Mutational analysis of a minibinder against a NIPSNAP family protein

The target was a NIPSNAP family protein from Elizabethkingia.

Target sequence: MVTEIIIYKLKENTEDIYWDAFIKKSLPAMKEWGINILNFGFSIENPLIFHLIRSFKSLEDRKRTLEEFYSSDEWRMGARTDIIESIESSKTTVFED

Starting minibinder: SKELDALRRALKVRRDILVAYLKKNGIDLGVNLEEIEKTEYADMDTKQLLRQFKILSDIVERLRAEGRTSPEVEAAFEELQNAYRQVPDEYV

This is the structural model for those sequences.
């Protein structure tokens, strides 16, 4: 089992656009795809910082699952453009449980 | 990249069809049609091109909501969607 933590820094004034795309489209699509989502939300101290925490069976499972999801119509025709346009930068760490 | 160039070509052709349709039918959606018509796609990166797709997509959705779409608009948009669908992006 591996845990992935992503920290996004959003561009100024994009937090509402990001949240709408995330909660209405990206989150339901990830769940439908079987992606295990542990937690997500905005930082209390800085509303432009958003975290997404997911888990996978292994590093191989993570690679395969994310490749399939991010090439899917559910992502590409869904939230993709609003999400990626809102993100200024991201940092990702993956660790073994 | 092959997929980005295909999207650039599709954007140019389908944007021109959409703009011509709006002008021919006197449809005013409150968008800056001059800016859309002047847009050059050749030097845009992935994020910019995906944004340009979204701009045209939003126009088509508004036409659908007002019952003002047409078979020509829908065919042009379907081909644009096909090119957009093929563009890879970084994982998020």
């Amino acid at each position: 089992m591996v845990t992935e933590i992503i920290i996004y820094k959003l561009k100024e004034n994009t937090e509402d656009i990001y949240w709408d795309a995330f909660i209405k489209k990206s989150l339901p699509a990830m769940k439908e795809w079987g992606i295990n989502i542990l937690n997500f939300g905005f930082s209390i101290e800085n509303p432009l910082i958003f975290h997404l925490i997911r888990s996978f069976k292994s590093l191989e499972d993570r690679k395969r699952t994310l490749e399939e999801f991010y090439s899917s119509d559910e992502w590409r025709m869904g939230a993709r453009t609003d999400i990626i346009e809102s993100i200024e930068s991201s940092k990702t760490t993956v660790f073994e449980d | 990249s092959k997929e980005l160039d295909a999207l650039r070509r599709a954007l140019k052709v389908r944007r021109d069809i959409l703009v011509a349709y709006l002008k021919k039918n006197g449809i005013d959606l409150g968008v800056n049609l001059e800016e859309i018509e002047k847009t050059e796609y050749a030097d845009m990166d992935t994020k910019q091109l995906l944004r340009q797709f979204k701009i045209l997509s939003d126009i088509v959705e508004r036409l659908r909501a007002e019952g003002r779409t047409s078979p020509e608009v829908e065919a042009a948009f379907e081909e644009l969607q096909n090119a957009y669908r093929q563009v890879p992006d970084e994982y998020v």

All structures and binding outcomes were computational predictions, unsupported by experiment.

(1) The first variant carried K47→F + R51→Y in binder helix 3. K47 had rested against target I84 and hydrogen-bonded to its backbone, while R51 lay against target E85. For this variant, predicted binding deteriorated sharply, and the starting design remained the incumbent. No reliable binding mode emerged. The rings may have been poor substitutes for flexible, cationic chains beside a glutamate, but their individual effects could not be separated.

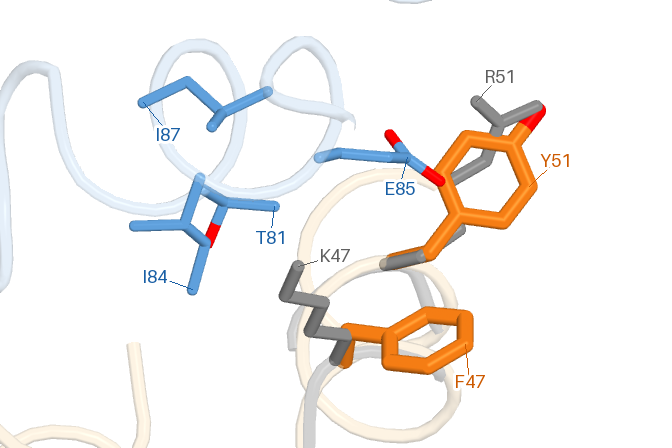
K47→F + R51→Y superimposed on the incumbent's pose near target T81, I84, E85 and I87, with old side chains in gray, new ones in orange and target residues in blue. These views use one predicted model apiece and draw its polar contacts as dashes; only those that persist from model to model count as bonds in the text.

(2) Q81→V replaced a glutamine in binder helix 4 that touched target M77. Under this mutation, modelled affinity went down steeply, and the incumbent stood. The binder could not be placed with confidence. Valine might seem a natural partner for methionine, but it is short and its β-branching suits helices poorly, either of which could have mattered.

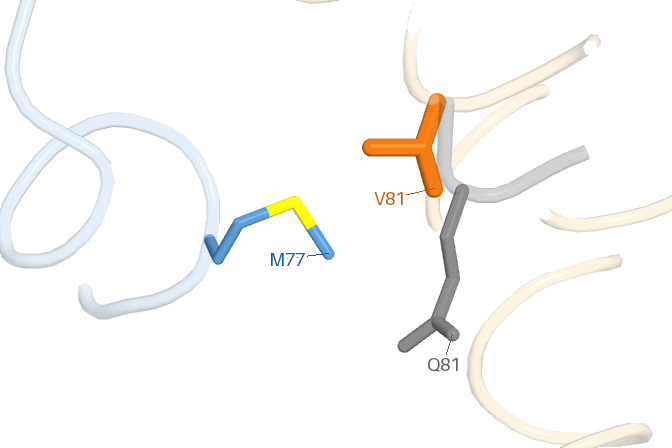
Q81→V beside target M77.

(3) V87→L enlarged a residue in the binder's C-terminal loop whose backbone hydrogen-bonded to target R80. When it was introduced, the predicted verdict was severe impairment, so valine stayed. The variant had no well-defined pose. A main-chain bond, which leucine could equally form, did not explain this sensitivity.

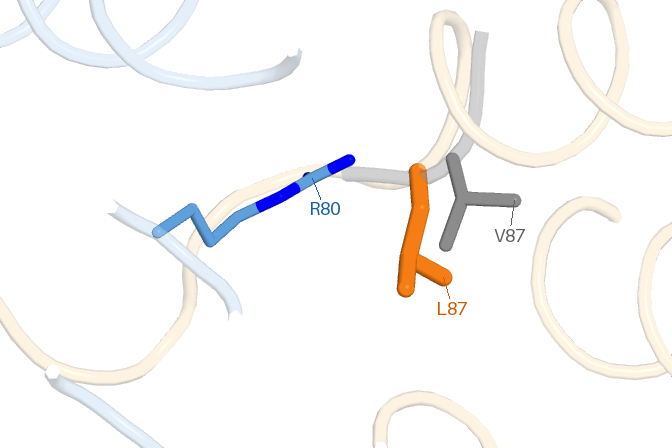
V87→L with target R80.

(4) L50→K put a charge in binder helix 3, where leucine had packed against target R80 and T81. For L50→K, computed binding was much lower, and the mutation was discarded. No dependable complex was obtained. Lysine plausibly sacrificed nonpolar packing while bringing a positive charge close to the target's arginine.

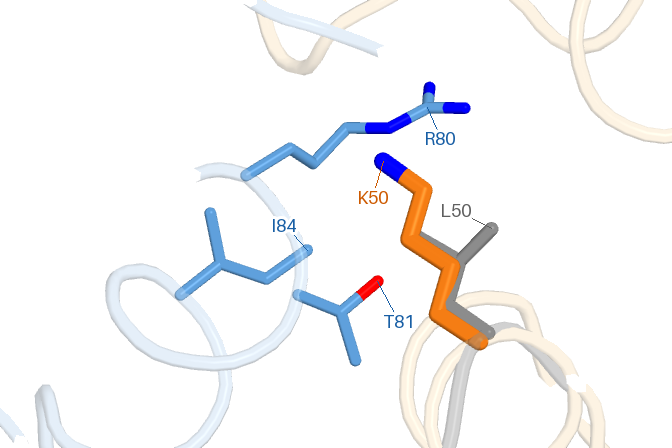
L50→K overlaid on the incumbent's pose, with target R80, T81 and I84.

(5) L50→V shortened the same leucine, the neighbour of target R80 and T81. Assessed against the target, this variant showed a predicted gain in affinity and became the incumbent. V50 touched target T81 and I84, while binder K54, Y84 and D89 gained packing against target E85, R80 and I84, respectively. In exchange, binder K47 and Y91 lost their packing against target I84 and L66, and binder Y84 lost its hydrogen bond to the backbone of target R76. The smaller nonpolar residue seemed to let the whole interface settle differently.

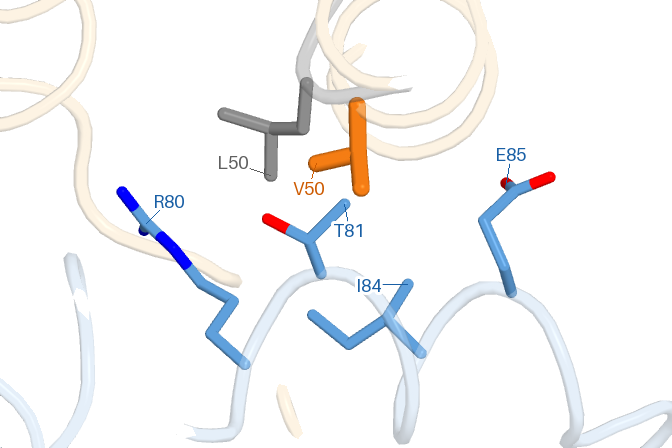
L50→V among target R80, T81, I84 and E85.

(6) Q81→K exchanged the binder glutamine next to target M77 for another long, polar residue. For this variant, predicted binding persisted essentially unchanged, and the incumbent kept glutamine. K81 still lay against M77, and binder Y91 picked up contacts with target L66 and E67. Lysine's methylene groups presumably offered the methionine a similar surface while its charged end remained solvated.

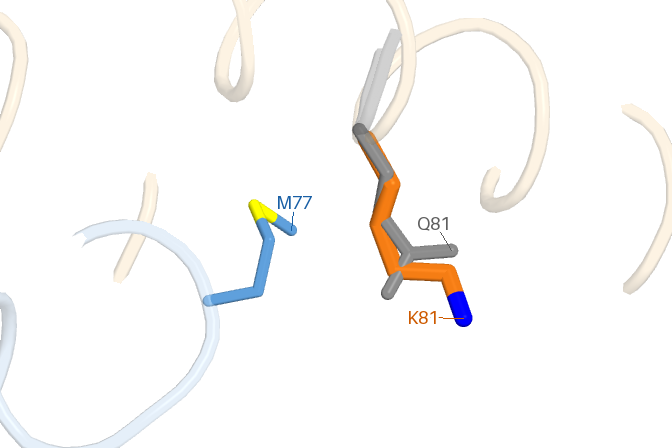
Q81→K next to target M77.

(7) Q81→A cut the side chain that contacted target M77 back to a methyl group. Under this mutation, expected affinity fell greatly, and it was not retained. The binding mode became uncertain. Because alanine favours helices, lost reach toward the methionine offered a better shared explanation for alanine and valine than helix stability did.

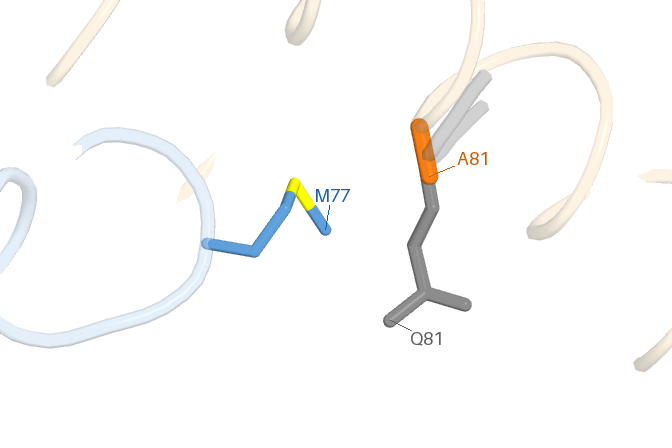
Q81→A and target M77.

(8) Y84→D + R85→H altered adjacent residues of binder helix 4. Y84 had packed against target M77 and R80 and hydrogen-bonded to T81, while R85 touched target M77 and formed a salt bridge with D73. Their backbones bonded to target R80 and R76, respectively. With both mutations introduced, the computed verdict was heavy impairment, leaving the incumbent in place. No credible pose was found. The shorter residues probably gave up both the cover over M77 and the ion pair, although neither mutation was tested alone.

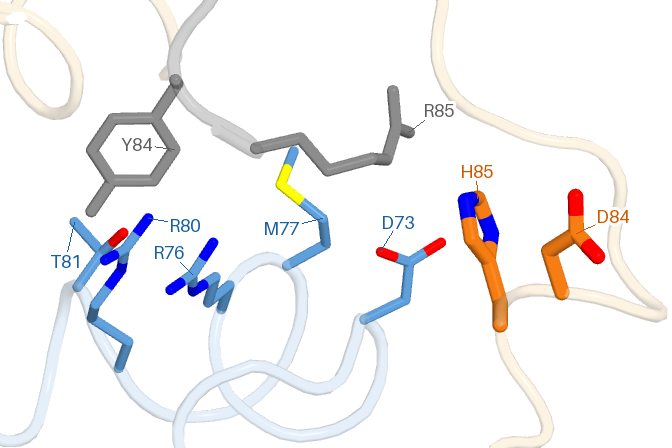
Y84→D + R85→H laid onto the incumbent's pose, with target D73, R76, M77, R80 and T81.

(9) Y91→F removed the hydroxyl from a binder loop tyrosine that leaned on target Y70. For Y91→F, predicted binding was higher, and the mutation joined V50 in a new incumbent. The ring now sat among target Y8, Y70, W75, I83, I84 and I87. Burying a hydroxyl without a hydrogen-bond partner is costly, so its removal likely helped the ring enter this aromatic and aliphatic pocket.

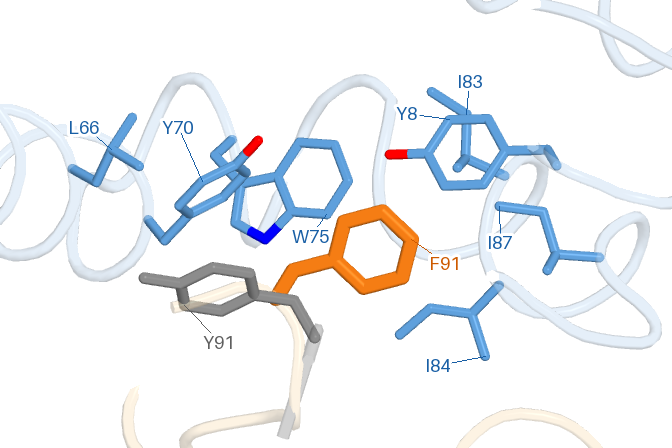
Y91→F with target Y8, L66, Y70, W75, I83, I84 and I87.

(10) R85→Y replaced the arginine in binder helix 4 that paired with target D73, touched M77 and bonded through its backbone to R76. This variant registered a large loss in modelled affinity and was set aside. Its position on the target was unresolved. Tyrosine offered bulk but no positive charge, suggesting that the salt bridge mattered, as the earlier histidine-containing variant had also hinted.

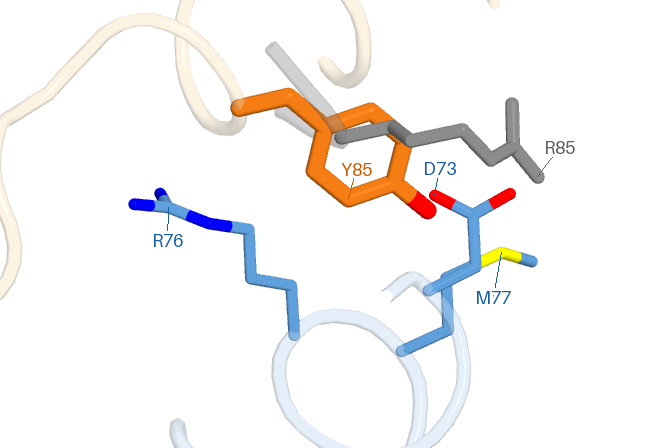
R85→Y near target D73, R76 and M77.

(11) D89→I + F91→V changed the binder loop at two sites. D89 had formed a salt bridge with target R80, hydrogen-bonded to W75 and touched I84, while F91 occupied the pocket beside target Y70 and W75. For this variant, predicted binding deteriorated greatly, and neither mutation was kept. I89 still packed against target R80 and I84 but lacked both polar interactions, and V91 only grazed Y70 and W75. The backbone of binder Q86 gained a hydrogen bond to target R76. The lost polar bonds, the underfilled pocket or both could have been responsible.

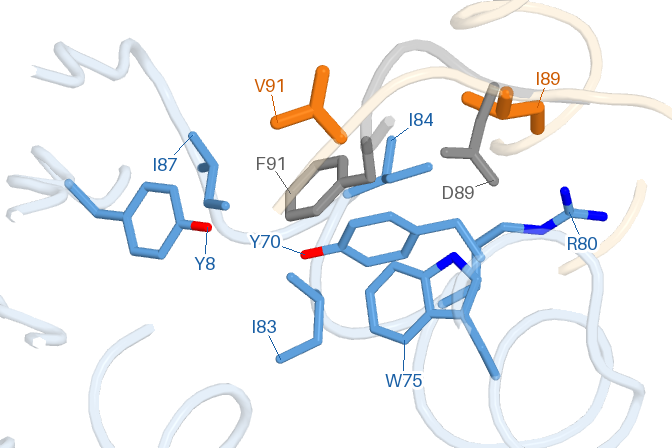
D89→I + F91→V with target Y8, Y70, W75, R80, I83, I84 and I87.

(12) D89→P changed only the loop aspartate that engaged target W75, R80 and I84. Under this mutation, computed affinity dropped steeply, and aspartate was retained. No trustworthy complex resulted. Proline both removes the carboxylate and restricts the backbone, so a distorted loop may have compounded the loss of the salt bridge and hydrogen bond.

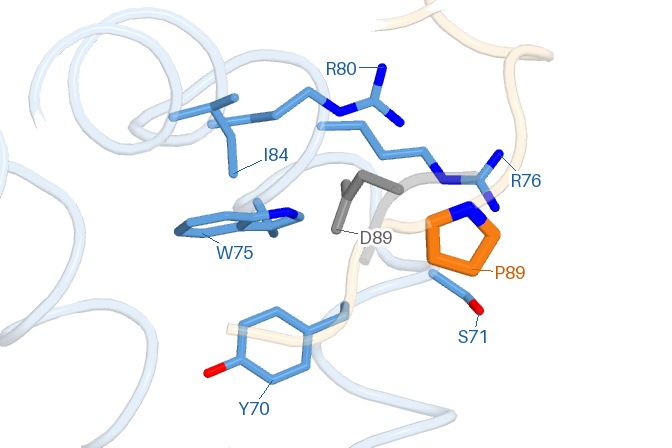
D89→P with target Y70, S71, W75, R76, R80 and I84.

(13) K47→R + V92→A combined mutations in helix 3 and at the binder's C-terminus. In the incumbent, K47 only brushed target I84, E85, I87 and E88, and V92 had marginal contact with target L66 and Y70. When the pair was introduced, the predicted verdict was improvement, and both were carried forward. R47 lay against target I84 and hydrogen-bonded to the backbones of I84 and I87, despite the nearby positive charge of target K11. A92 packed against target Y70. Arginine's branched array of hydrogen-bond donors and a less bulky terminus could each have helped, but their shares were unknown.

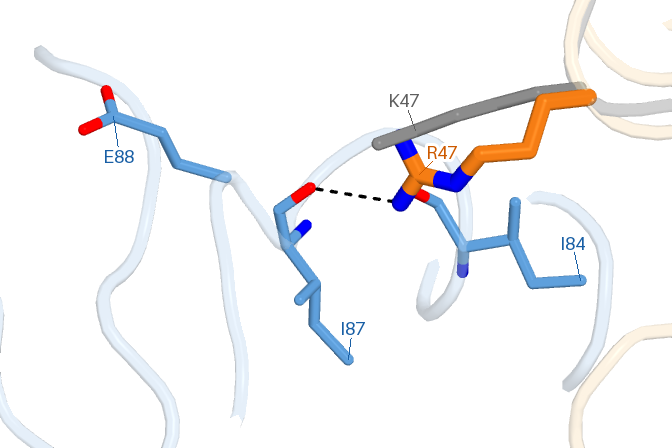
K47→R beside target I84, I87 and E88.

(14) P88→A replaced a binder loop proline that scarcely contacted target R76 and R80. For P88→A, expected binding was far lower, and proline stayed. The variant could not be positioned reliably. Such slight contacts did not account for the loss, although the proline ring may have held the loop in a shape that presented its neighbours to the target.

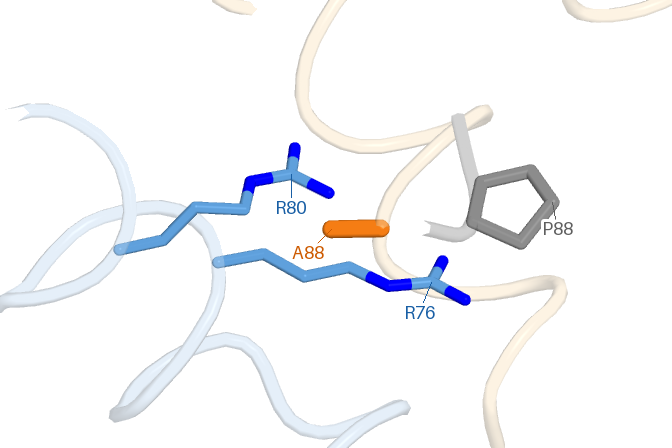
P88→A superimposed on the incumbent's pose, with target R76 and R80.

(15) V87→E placed an acid at the binder loop position whose main chain bonded to target R80. Evaluated against the target, the variant showed a large predicted loss in affinity and was dropped. No convincing pose supported an ion pair with the arginine. Since leucine had also fared badly, valine's compact, branched shape may have supported the loop, though the contacts did not establish this.

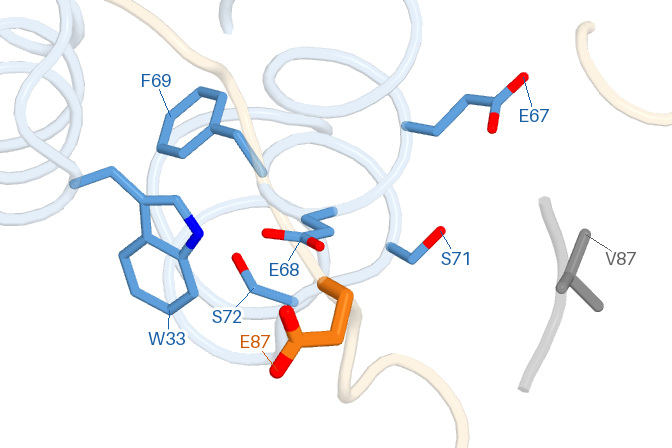
V87→E laid onto the incumbent's pose, with target W33, E67, E68, F69, S71 and S72.

(16) Q81→M put a nonpolar chain of similar length in place of the glutamine touching target M77. For this variant, modelled binding deteriorated severely, and the incumbent was unchanged. The complex was poorly defined. Reach alone could therefore not explain this position. Only glutamine and lysine were tolerated, suggesting a need for both length and a polar tip, for reasons the contact with M77 did not reveal.

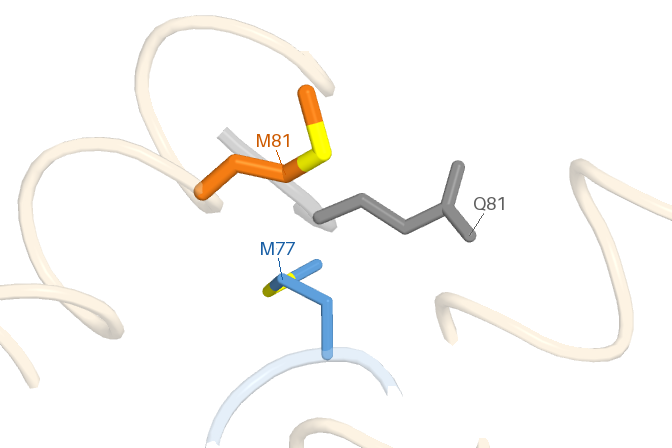
Q81→M alongside target M77.

(17) F91→Y restored the hydroxyl to the binder ring, which at this stage contacted target Y8, Y70, W75 and I84. Under the reversion, predicted affinity went down, and phenylalanine was kept. Tyrosine touched the same residues, so the penalty probably came from placing a polar group in a largely nonpolar pocket, in agreement with variant 9.

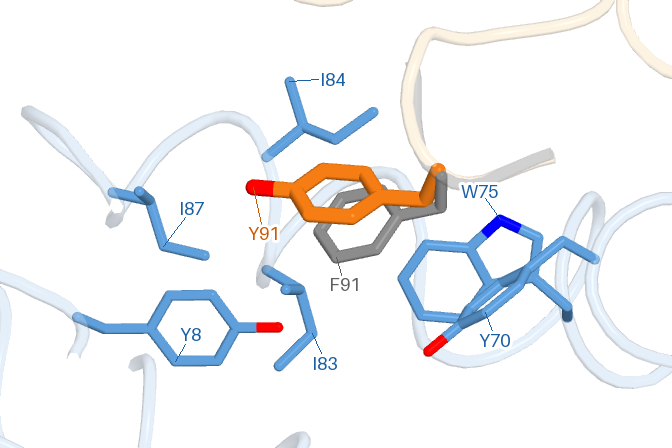
F91→Y among target Y8, Y70, W75, I83, I84 and I87.

(18) K54→L removed the charge from a lysine in binder helix 3 that lay against target T81 and E85 and formed a salt bridge with D82. With leucine introduced, the computed verdict was major impairment, and lysine remained. L54 preserved the packing but lost the salt bridge, implying that charge complementarity was the lysine's main contribution on this acidic patch.

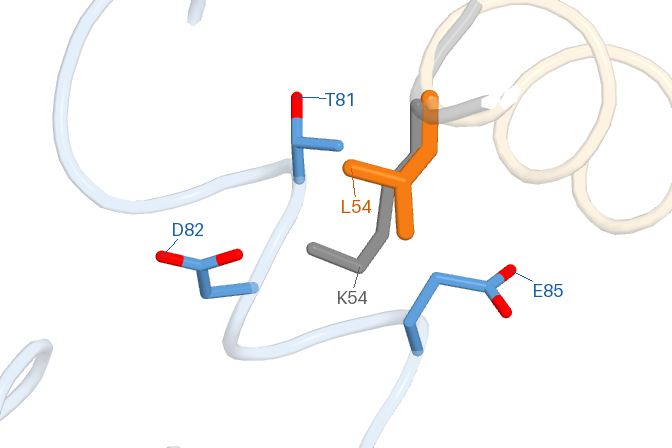
K54→L with target T81, D82 and E85.

(19) Q81→M + F91→Q replaced the binder glutamine beside target M77 and the ring lodged among target Y8, Y70, W75 and I84. For this pair, predicted binding was much lower, and the incumbent held. No reliable arrangement was obtained. Glutamine would be expected to suit the hydrophobic pocket poorly, but Q81→M had been severely damaging alone, so the cost of F91→Q could not be judged.

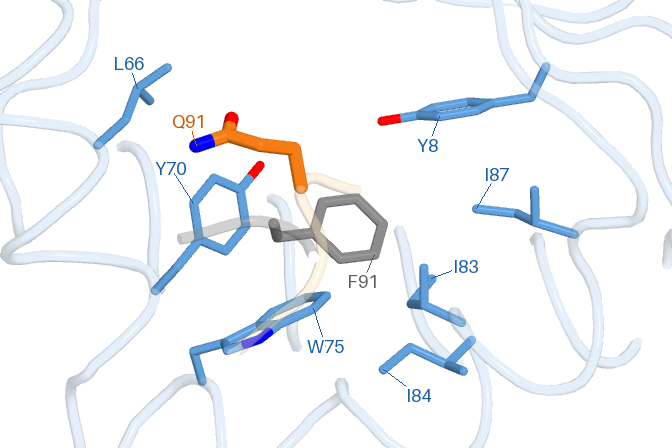
F91→Q with target Y8, L66, Y70, W75, I83, I84 and I87.

The best design overall was variant 13, which carried K47→R + L50→V + Y91→F + V92→A. It had a confidently modelled interface and was predicted to bind far better than the starting design.

Final sequence: SKELDALRRALKVRRDILVAYLKKNGIDLGVNLEEIEKTEYADMDTRQLVRQFKILSDIVERLRAEGRTSPEVEAAFEELQNAYRQVPDEFA

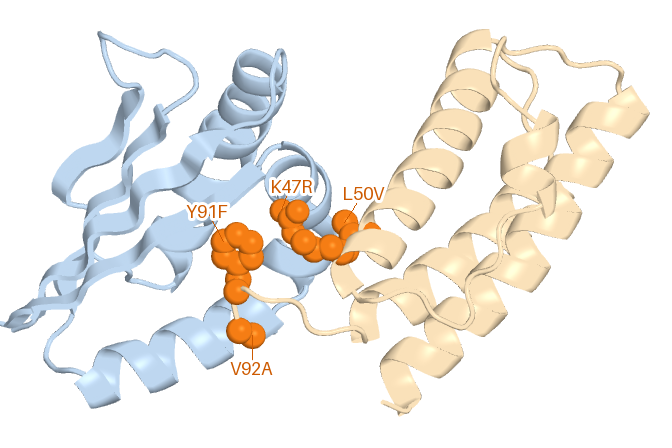
The final complex, with the target in pale blue, the binder in pale orange and side chains that differ from the start as orange spheres.

Taken together, the predictions favoured a binder that combined a buried aromatic ring with complementary charges along the target's helical surface. At binder position 91, phenylalanine suited the pocket formed by target Y8, Y70, W75 and I84 better than tyrosine did. Binder K54, R85 and D89 paired with target D82, D73 and R80, respectively, and every variant that removed one of these charges fared much worse. Binder R51 also paired with target E85 in the final model, although its role was never isolated.

In the rest of the binder, the predictions favoured a small nonpolar valine at position 50, a long, polar-tipped glutamine or lysine at 81, and retention of V87 and P88 in the loop. Arginine at 47 and alanine at 92 were supported only as a pair, and tyrosine at 84 by its contacts and a double mutation. They disfavoured trading salt bridges for hydrophobic bulk, placing lysine at 50, shortening position 81 or making it nonpolar, and disturbing binder residues 87 to 89, even where a side chain hardly met the target.